Researcher: The binder, a nanobody, covers a surface of strands and loops on an Atu4866 domain-containing protein from Actinoplanes, where arginines and lysines lie beside hydrophobic side chains.

The target sequence is MRFHRHVDTTDLDAAGVPVGPWLSADGTVRLDIKTDGTYVGKVLGRKRPARGTYHLEDGVLTLDDDSGLHTPVTVRGDALEMAGHRLGRVAL

The starting nanobody is QVQLVESGGGLVQPGGSLRLSCVDSRSSSSDVTRNWYRQAPGKERELVAALFSSGLAMYADSVKGRFTISRDNAKNTVYLQMRDLKPEDTAVYYCNLFIFDDDEEDPWGQGTQVTVSS

Structure prediction before any mutation:
């Protein structure tokens, strides 16, 4: 779990939620984790973004898609692991 | 339906420069990542650069410090400025929009050939 001094709401929050945009190295998977408890995910070539809420429970982040699918996400430092994809944080 | 038009490719000597352009004549989406990909013969297509709507950019390690992605919003044009070109940069370069709007396809351009040859 990492904490940042307050700069804006796009940093990791105090609960360890990895807010902000994330992108796979090949550019085909993007995940935006938002401070309002929602997310948007997209796979290149798919017509519809995945949308939903997320929750953090017992140190496990789970994406709860509006379709009812639940996807666990592992936070590993500066990377996320989700459904066999490794995503890096997009930062200036 | 979005159509992409690439231009600016050509033949250049090692160490040379080119600027690729991609005009999106029909896109109005604001939540779009604008990408340049490349594909060399016999290789898989690879991401070269991505430009987020926020202005954040991502580059493949092989091109960092040599290539710059940018956009002119008034012209709906994304650019890839390539400097210090190497033979390994030889490929067809593709413009692509990664669109986050519902029921939009992620359009690709036709590609523009870049050849770096001594």
């Amino acid at each position: 779990m990492r904490f940042h001094r307050h700069v804006d709401t796009t940093d990791l929050d105090a609960a360890g939620v990895p807010v902000g945009p994330w992108l796979s190295a090949d550019g085909t998977v993007r995940l935006d984790i938002k401070t309002d408890g929602t997310y948007v995910g997209k796979v290149l070539g798919r017509k519809r973004p995945a949308r939903g809420t997320y929750h953090l429970e017992d140190g496990v982040l789970t994406l709860d898609d509006d379709s009812g699918l639940h996807t666990p996400v592992t936070v590993r430092g500066d990377a996320l692991e989700m459904a066999g994809h490794r995503l890096g944080r997009v930062a200036l | 339906q979005v159509q992409l038009v690439e231009s600016g490719g050509g033949l250049v000597q090692p160490g040379g420069s080119l600027r690729l352009s991609c005009v999106d004549s029909r896109s109005s989406s604001s939540d779009v990542t604008r990408n340049w990909y490349r594909q060399a013969p016999g290789k898989e297509r690879e991401l070269v650069a991505a430009l987020f709507s926020s202005g954040l950019a991502m580059y493949a390690d092989s091109v960092k410090g040599r290539f710059t992605i940018s956009r002119d919003n008034a012209k709906n044009t994304v650019y890839l400025q390539m400097r210090d070109l190497k033979p390994e940069d030889t490929a067809v370069y593709y413009c692509n929009l990664f669109i986050f709007d519902d029921d939009e396809e992620d359009p690709w351009g036709q590609g523009t050939q870049v050849t770096v040859s001594s």

Modeller: Every structure and binding effect here is a computed estimate, not a measurement. Numbering runs sequentially along each chain, without an antibody scheme. All mutations are in the binder, whose CDR3 loop runs along target residues V40 to R51, while CDR1 meets target R30 and CDR2 covers target L23 and V90 to L92.

Researcher: Does F100T+D102V outperform the starting design?

Modeller: No, it is predicted to underperform. In CDR3, F100 rests against target R30, V40 and K42, and D102 forms a salt bridge with target R51. The variant gives up a ring and a charge, and has no reliable bound structure. Either loss could matter, and the starting design stays.

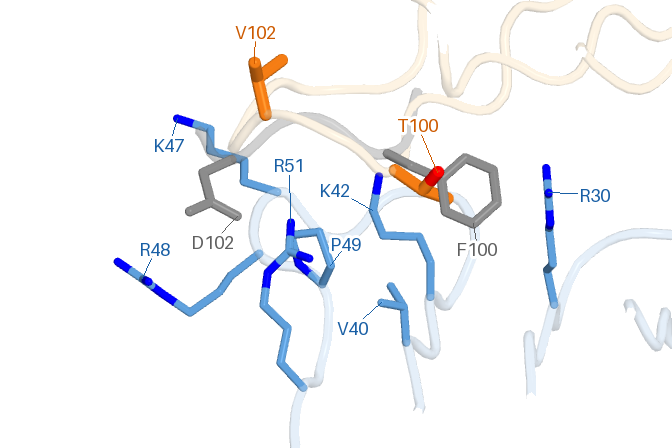
F100T+D102V near target R30, V40, K42 and R51, with old side chains gray, new ones orange and target residues blue. Here and below, any dashes link polar atoms that lie close in one sampled model; the discussion ignores those that don't recur across predictions.

Researcher: Does T33N weaken or strengthen binding?

Modeller: It greatly strengthens predicted binding and becomes the best design so far. Both residues at this CDR1 position hydrogen-bond to target R30, though asparagine's amide may offer better geometry. The contacts don't explain so large a gain: D102 loses its bridge to target R51, D103 loses a backbone hydrogen bond to target K47, and D31 now sits near the like-charged target D32.

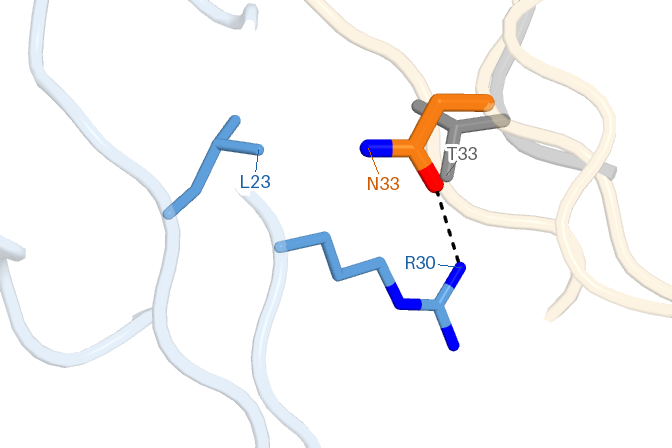
T33N beside target L23 and R30.

Researcher: Is N96A+E104L beneficial, detrimental or neutral?

Modeller: Highly detrimental, by prediction. In CDR3, N96 only grazes target L44, and E104 brushes target K42, R46 and K47. Such light contacts explain little, although removing an acid beside basic residues could hurt.

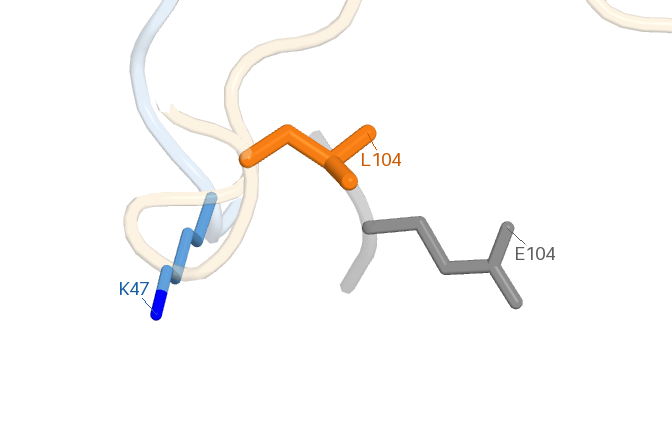
E104L overlaid on the earlier pose, near target K47.

Researcher: Does I99D make the association less stable?

Modeller: Yes, much less stable in the prediction. I99 hydrogen-bonds to target K42 through its backbone, which aspartate could also do in principle. The isoleucine side chain may therefore be holding CDR3 in shape.

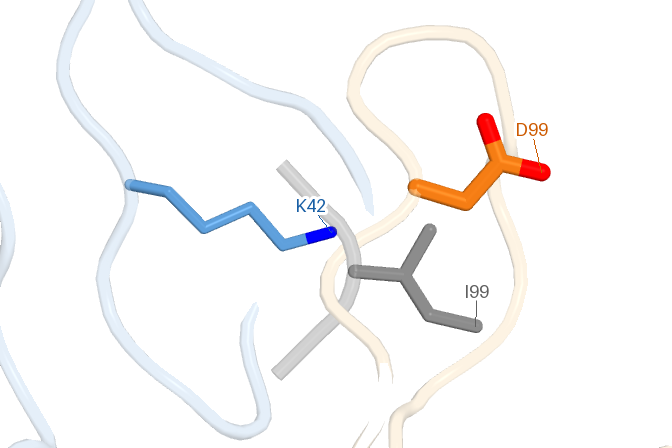
I99D beside target K42.

Researcher: Does F52W+F98I beat the best design so far?

Modeller: No, it is expected to fall far short. F52 in CDR2 lies against target L23, R30 and V90, while F98 in CDR3 contacts target T28, R30 and K42 to L44. Tryptophan could crowd the first site, or branched isoleucine could fit the second poorly.

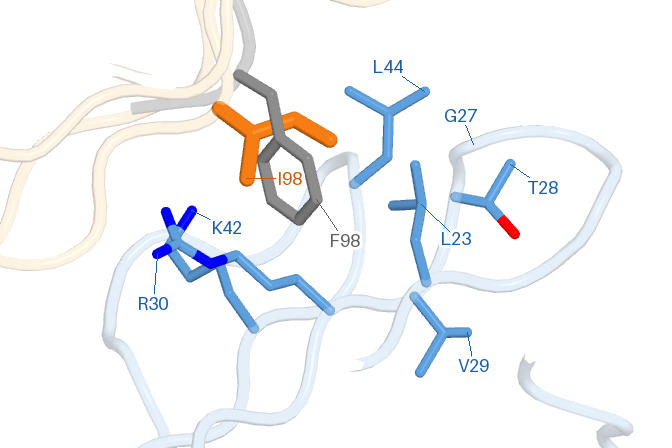
F98I among target T28, R30, K42 and L44.

Researcher: Which way does F52W+F100Y move binding?

Modeller: Predicted binding weakens sharply. F100 now sits against target R30, D32 and V40 to K42. Both replacements stay aromatic but add bulk and a polar group, so aromatic character alone seems insufficient at one or both sites.

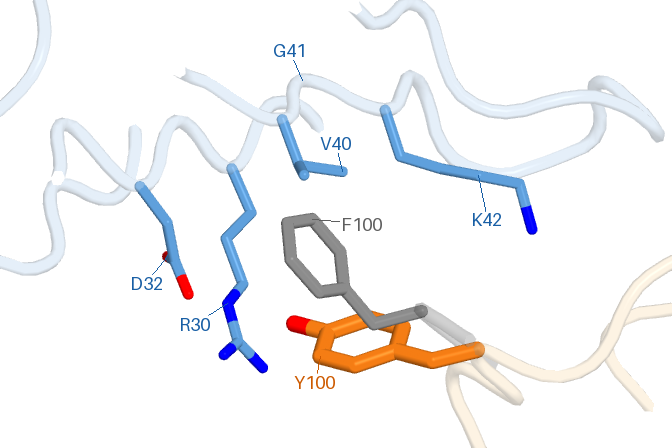
F100Y overlaid on the earlier pose, near target R30, D32, V40 and K42.

Researcher: How would you label F100D+E104W?

Modeller: Strongly detrimental, as modelled. Aspartate would strip away the ring's packing and bring negative charge near target D32. Tryptophan also replaces a lightly engaged acid near target K47, so the cause can't be isolated.

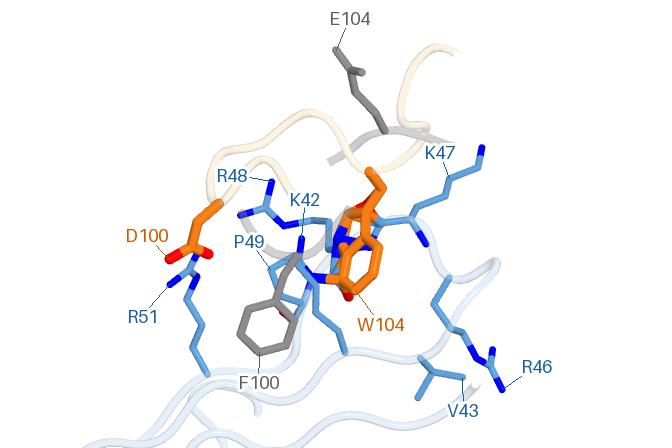
F100D+E104W near target K42, R46, K47 and R51.

Researcher: Does F98Y+F100V destabilize the complex?

Modeller: Yes, the computed association is far less stable. The two phenylalanines flank target K42. Tyrosine adds a hydroxyl that may lack a partner, while valine probably covers less surface than the ring it replaces.

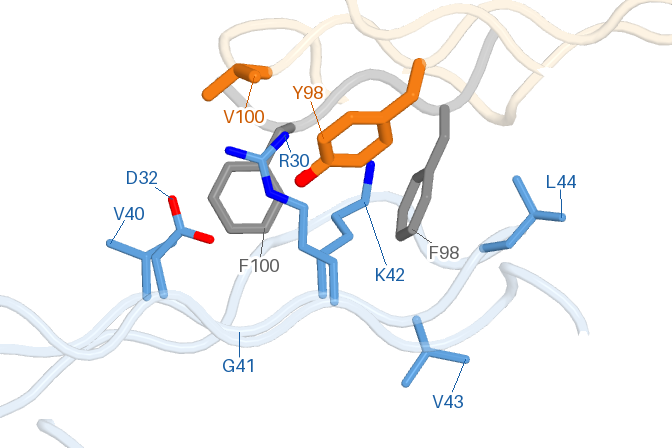
F98Y+F100V overlaid on the earlier pose, near target R30, V40, K42 and L44.

Researcher: Does D31L+E105Q outperform the best design so far?

Modeller: No, it is predicted to do much worse. Leucine ends any repulsion between D31 and target D32, but also removes the salt bridge to target R30, which may matter more. Glutamine simultaneously neutralizes E105, which leans on target K47.

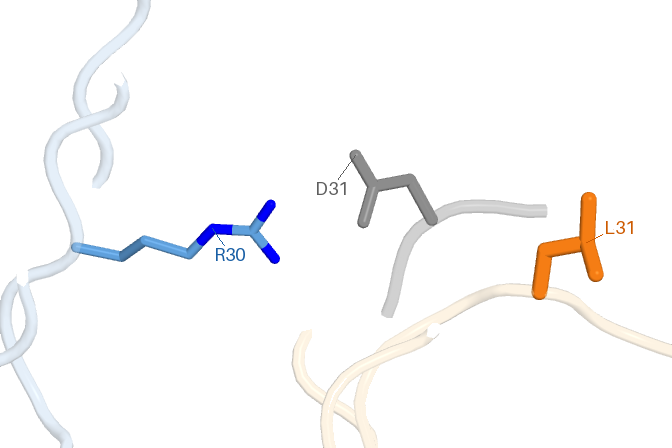
D31L overlaid on the earlier pose, beside target R30.

Researcher: Does F98G strengthen or weaken binding?

Modeller: It severely weakens predicted binding, with no convincing complex. Glycine leaves nothing to fill the space between target T28, K42 and L44, and may loosen the loop. This single mutation suggests that position 98 needs a substantial side chain.

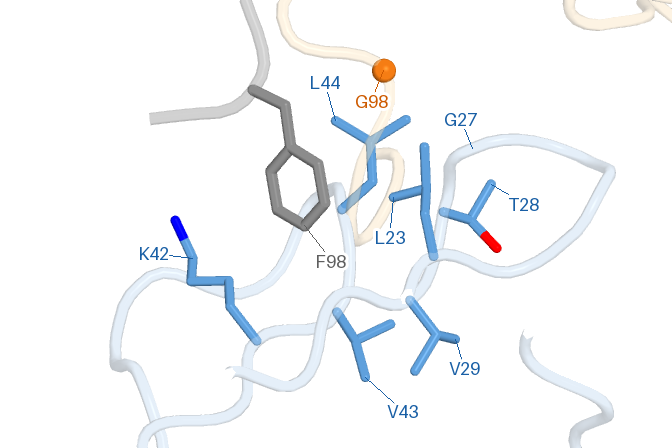
F98G overlaid on the earlier pose, near target T28, K42 and L44.

Researcher: Is L97I helpful, harmful or neutral?

Modeller: Very harmful, in the prediction. L97 in CDR3 hardly reaches target L44, so its contacts don't account for this. Branching closer to the backbone might disturb the nanobody's own packing.

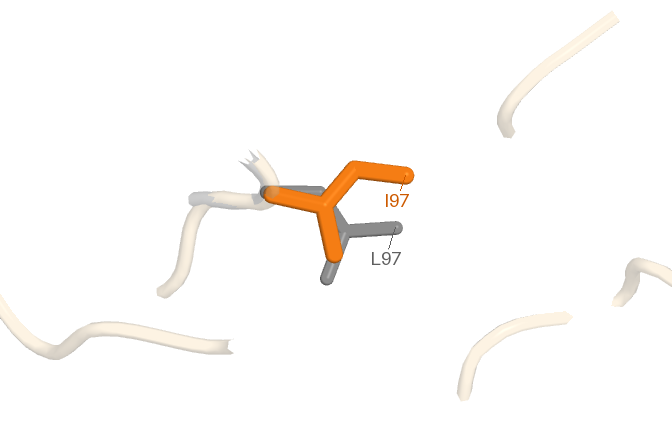
L97I overlaid on the earlier pose, with no target residue close enough to draw.

Researcher: Is the association less stable with F98N+D106E?

Modeller: Yes, it is expected to be far less stable. Asparagine puts a small polar group where the ring packed. D106 in CDR3 forms a salt bridge with target K42, touches target L44 and hydrogen-bonds to the backbone of target G45. Glutamate keeps the charge but may be too long for that arrangement.

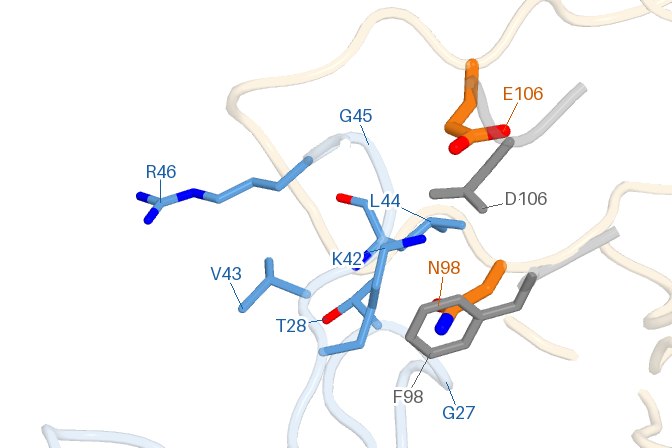
F98N+D106E overlaid on the earlier pose, near target T28, K42, L44 and G45.

Researcher: Does D31G+F100L improve on the best design so far?

Modeller: No, it underperforms by a wide predicted margin. Glycine removes the salt bridge to target R30, and leucine lacks the flat face that F100 presents to that same arginine and target V40. Either could be responsible.

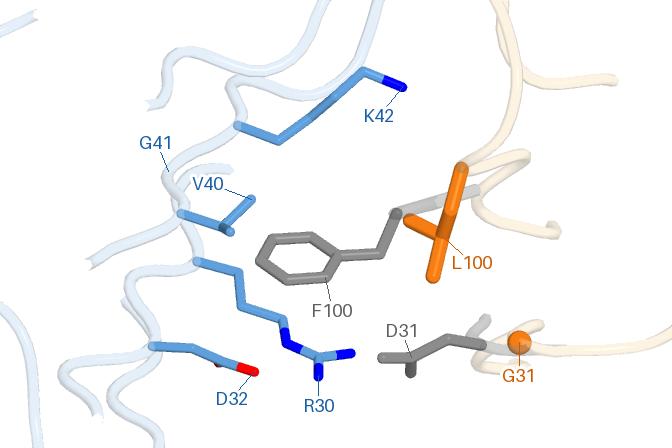
D31G+F100L overlaid on the earlier pose, near target R30, D32 and V40.

Researcher: What does F98M+E105N do to binding?

Modeller: It strengthens predicted binding, and this pair is carried forward with T33N. M98 keeps the ring's contacts with target T28, K42 and L44, but not R30 or V43. N105 only skims target K47, where E105 packed. Flexible methionine may settle more comfortably, though this step can't divide the credit.

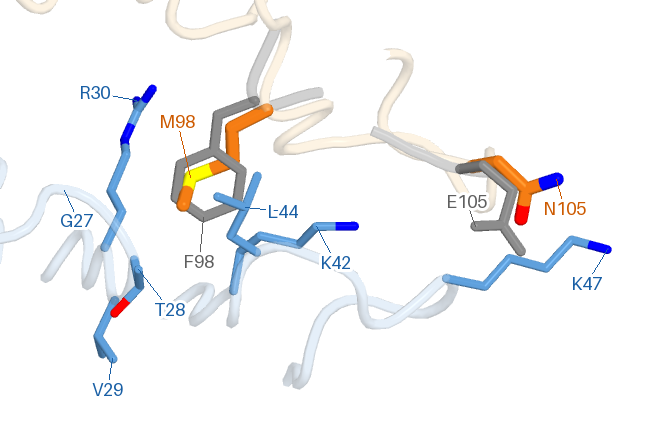
F98M+E105N near target T28, K42, L44 and K47.

Researcher: Which label fits F52D+F100D?

Modeller: Severely detrimental, as computed. F52 now covers target P21, L23, R30 and V90, and F100 still lies on target R30 and V40 to K42. Although acids might attract the arginine, they probably can't replace rings on these partly hydrophobic surfaces.

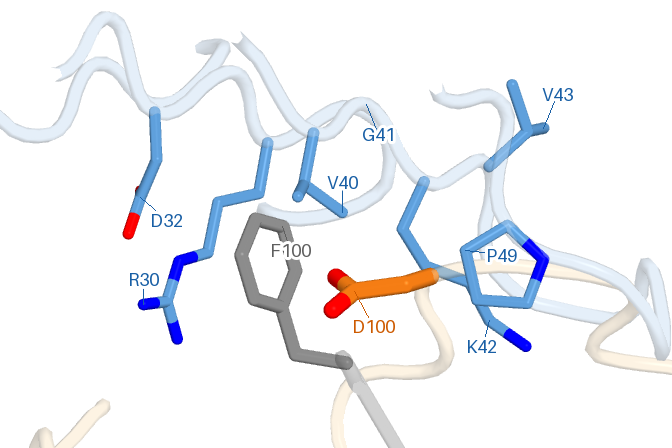
F100D overlaid on the earlier pose, near target R30, D32, V40 and K42.

Researcher: Does S29F+M58Y make the association less stable?

Modeller: No, it is predicted to be more stable, giving a new best design so far. Position 29 in CDR1 has no consistent target contact before or after. In CDR2, M58 touched target L23 and A25, whereas Y58 touches only L23.

Elsewhere, D102 regains its bridge to target R51 and takes over packing against target R48 from D103, while F100 exchanges contact with target D32 for P49. That shift in CDR3 may help, but neither mutation can be credited alone.

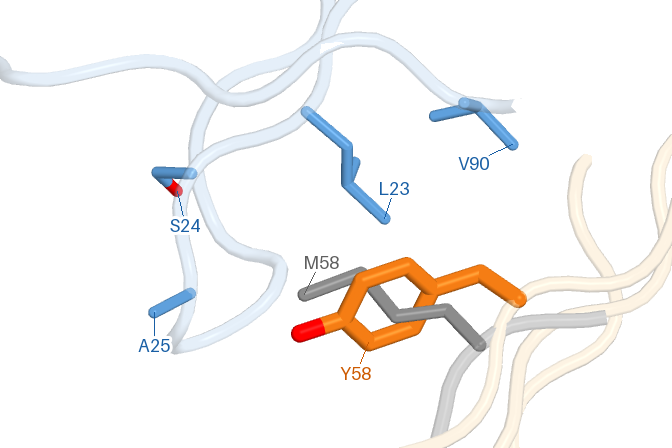
M58Y near target L23, A25 and V90.

Researcher: Does M98L outperform the best design so far?

Modeller: No, it is predicted to fare much worse, with no dependable bound structure. M98 lies between target T28, K42 and L44. Leucine is similar in size and also hydrophobic, so shape probably matters: a flat ring or an unbranched chain seems to fit where a forked one doesn't.

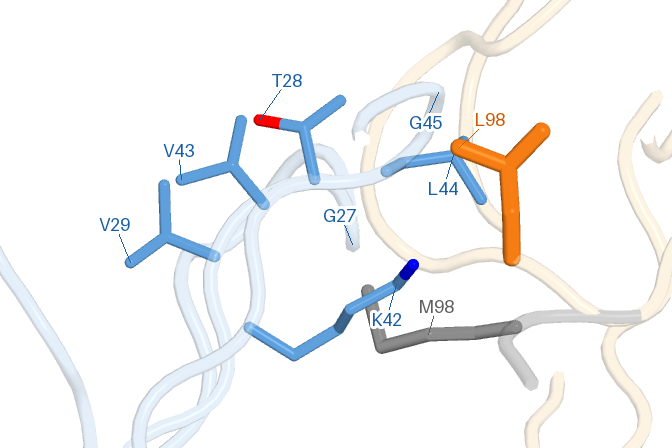
M98L overlaid on the earlier pose, near target T28, K42 and L44.

Researcher: Which design is best overall?

Modeller: The one carrying S29F+T33N+M58Y+F98M+E105N, which is predicted to bind far better than the start, with a confidently modelled interface.

Its sequence is QVQLVESGGGLVQPGGSLRLSCVDSRSSFSDVNRNWYRQAPGKERELVAALFSSGLAYYADSVKGRFTISRDNAKNTVYLQMRDLKPEDTAVYYCNLMIFDDDENDPWGQGTQVTVSS

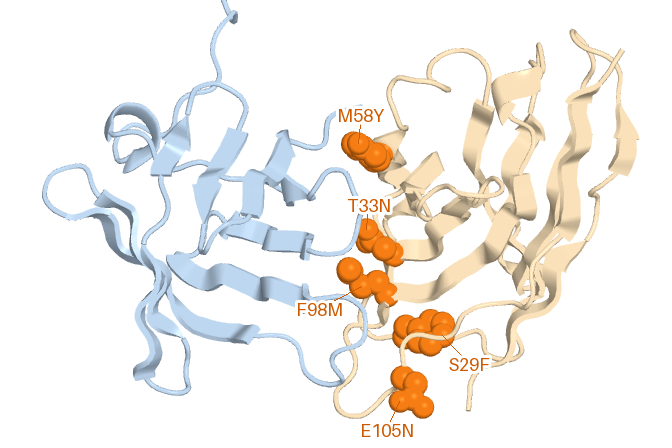
The whole final complex, with the target pale blue, the binder pale orange and side chains that differ from the start as orange spheres.

Researcher: What does this target want from a binder?

Modeller: The predictions favor hydrophobic packing bordered by well-placed polar groups. Binder F52, L56 and Y58 cover the target patch of P21, L23 and V90 to L92. Methionine or phenylalanine at 98 fills the site beside target L44, and F100 lies across target R30, V40 and K42. The evidence for keeping F52 and F100 comes only from paired mutations.

Around that core, binder N33 and D31 engage target R30, with asparagine clearly favored over threonine. Binder D102, D103 and D106 pair with target R48, R51 and K42. In the framework, Y37 and L47 meet target D26, and W108 rests on target L44.

The predictions argue against glycine or leucine at 98 and against trading hydrophobic residues for acids, despite the basic surface. They also favor keeping L97 and I99, whose side chains may support the loop that carries much of the interface.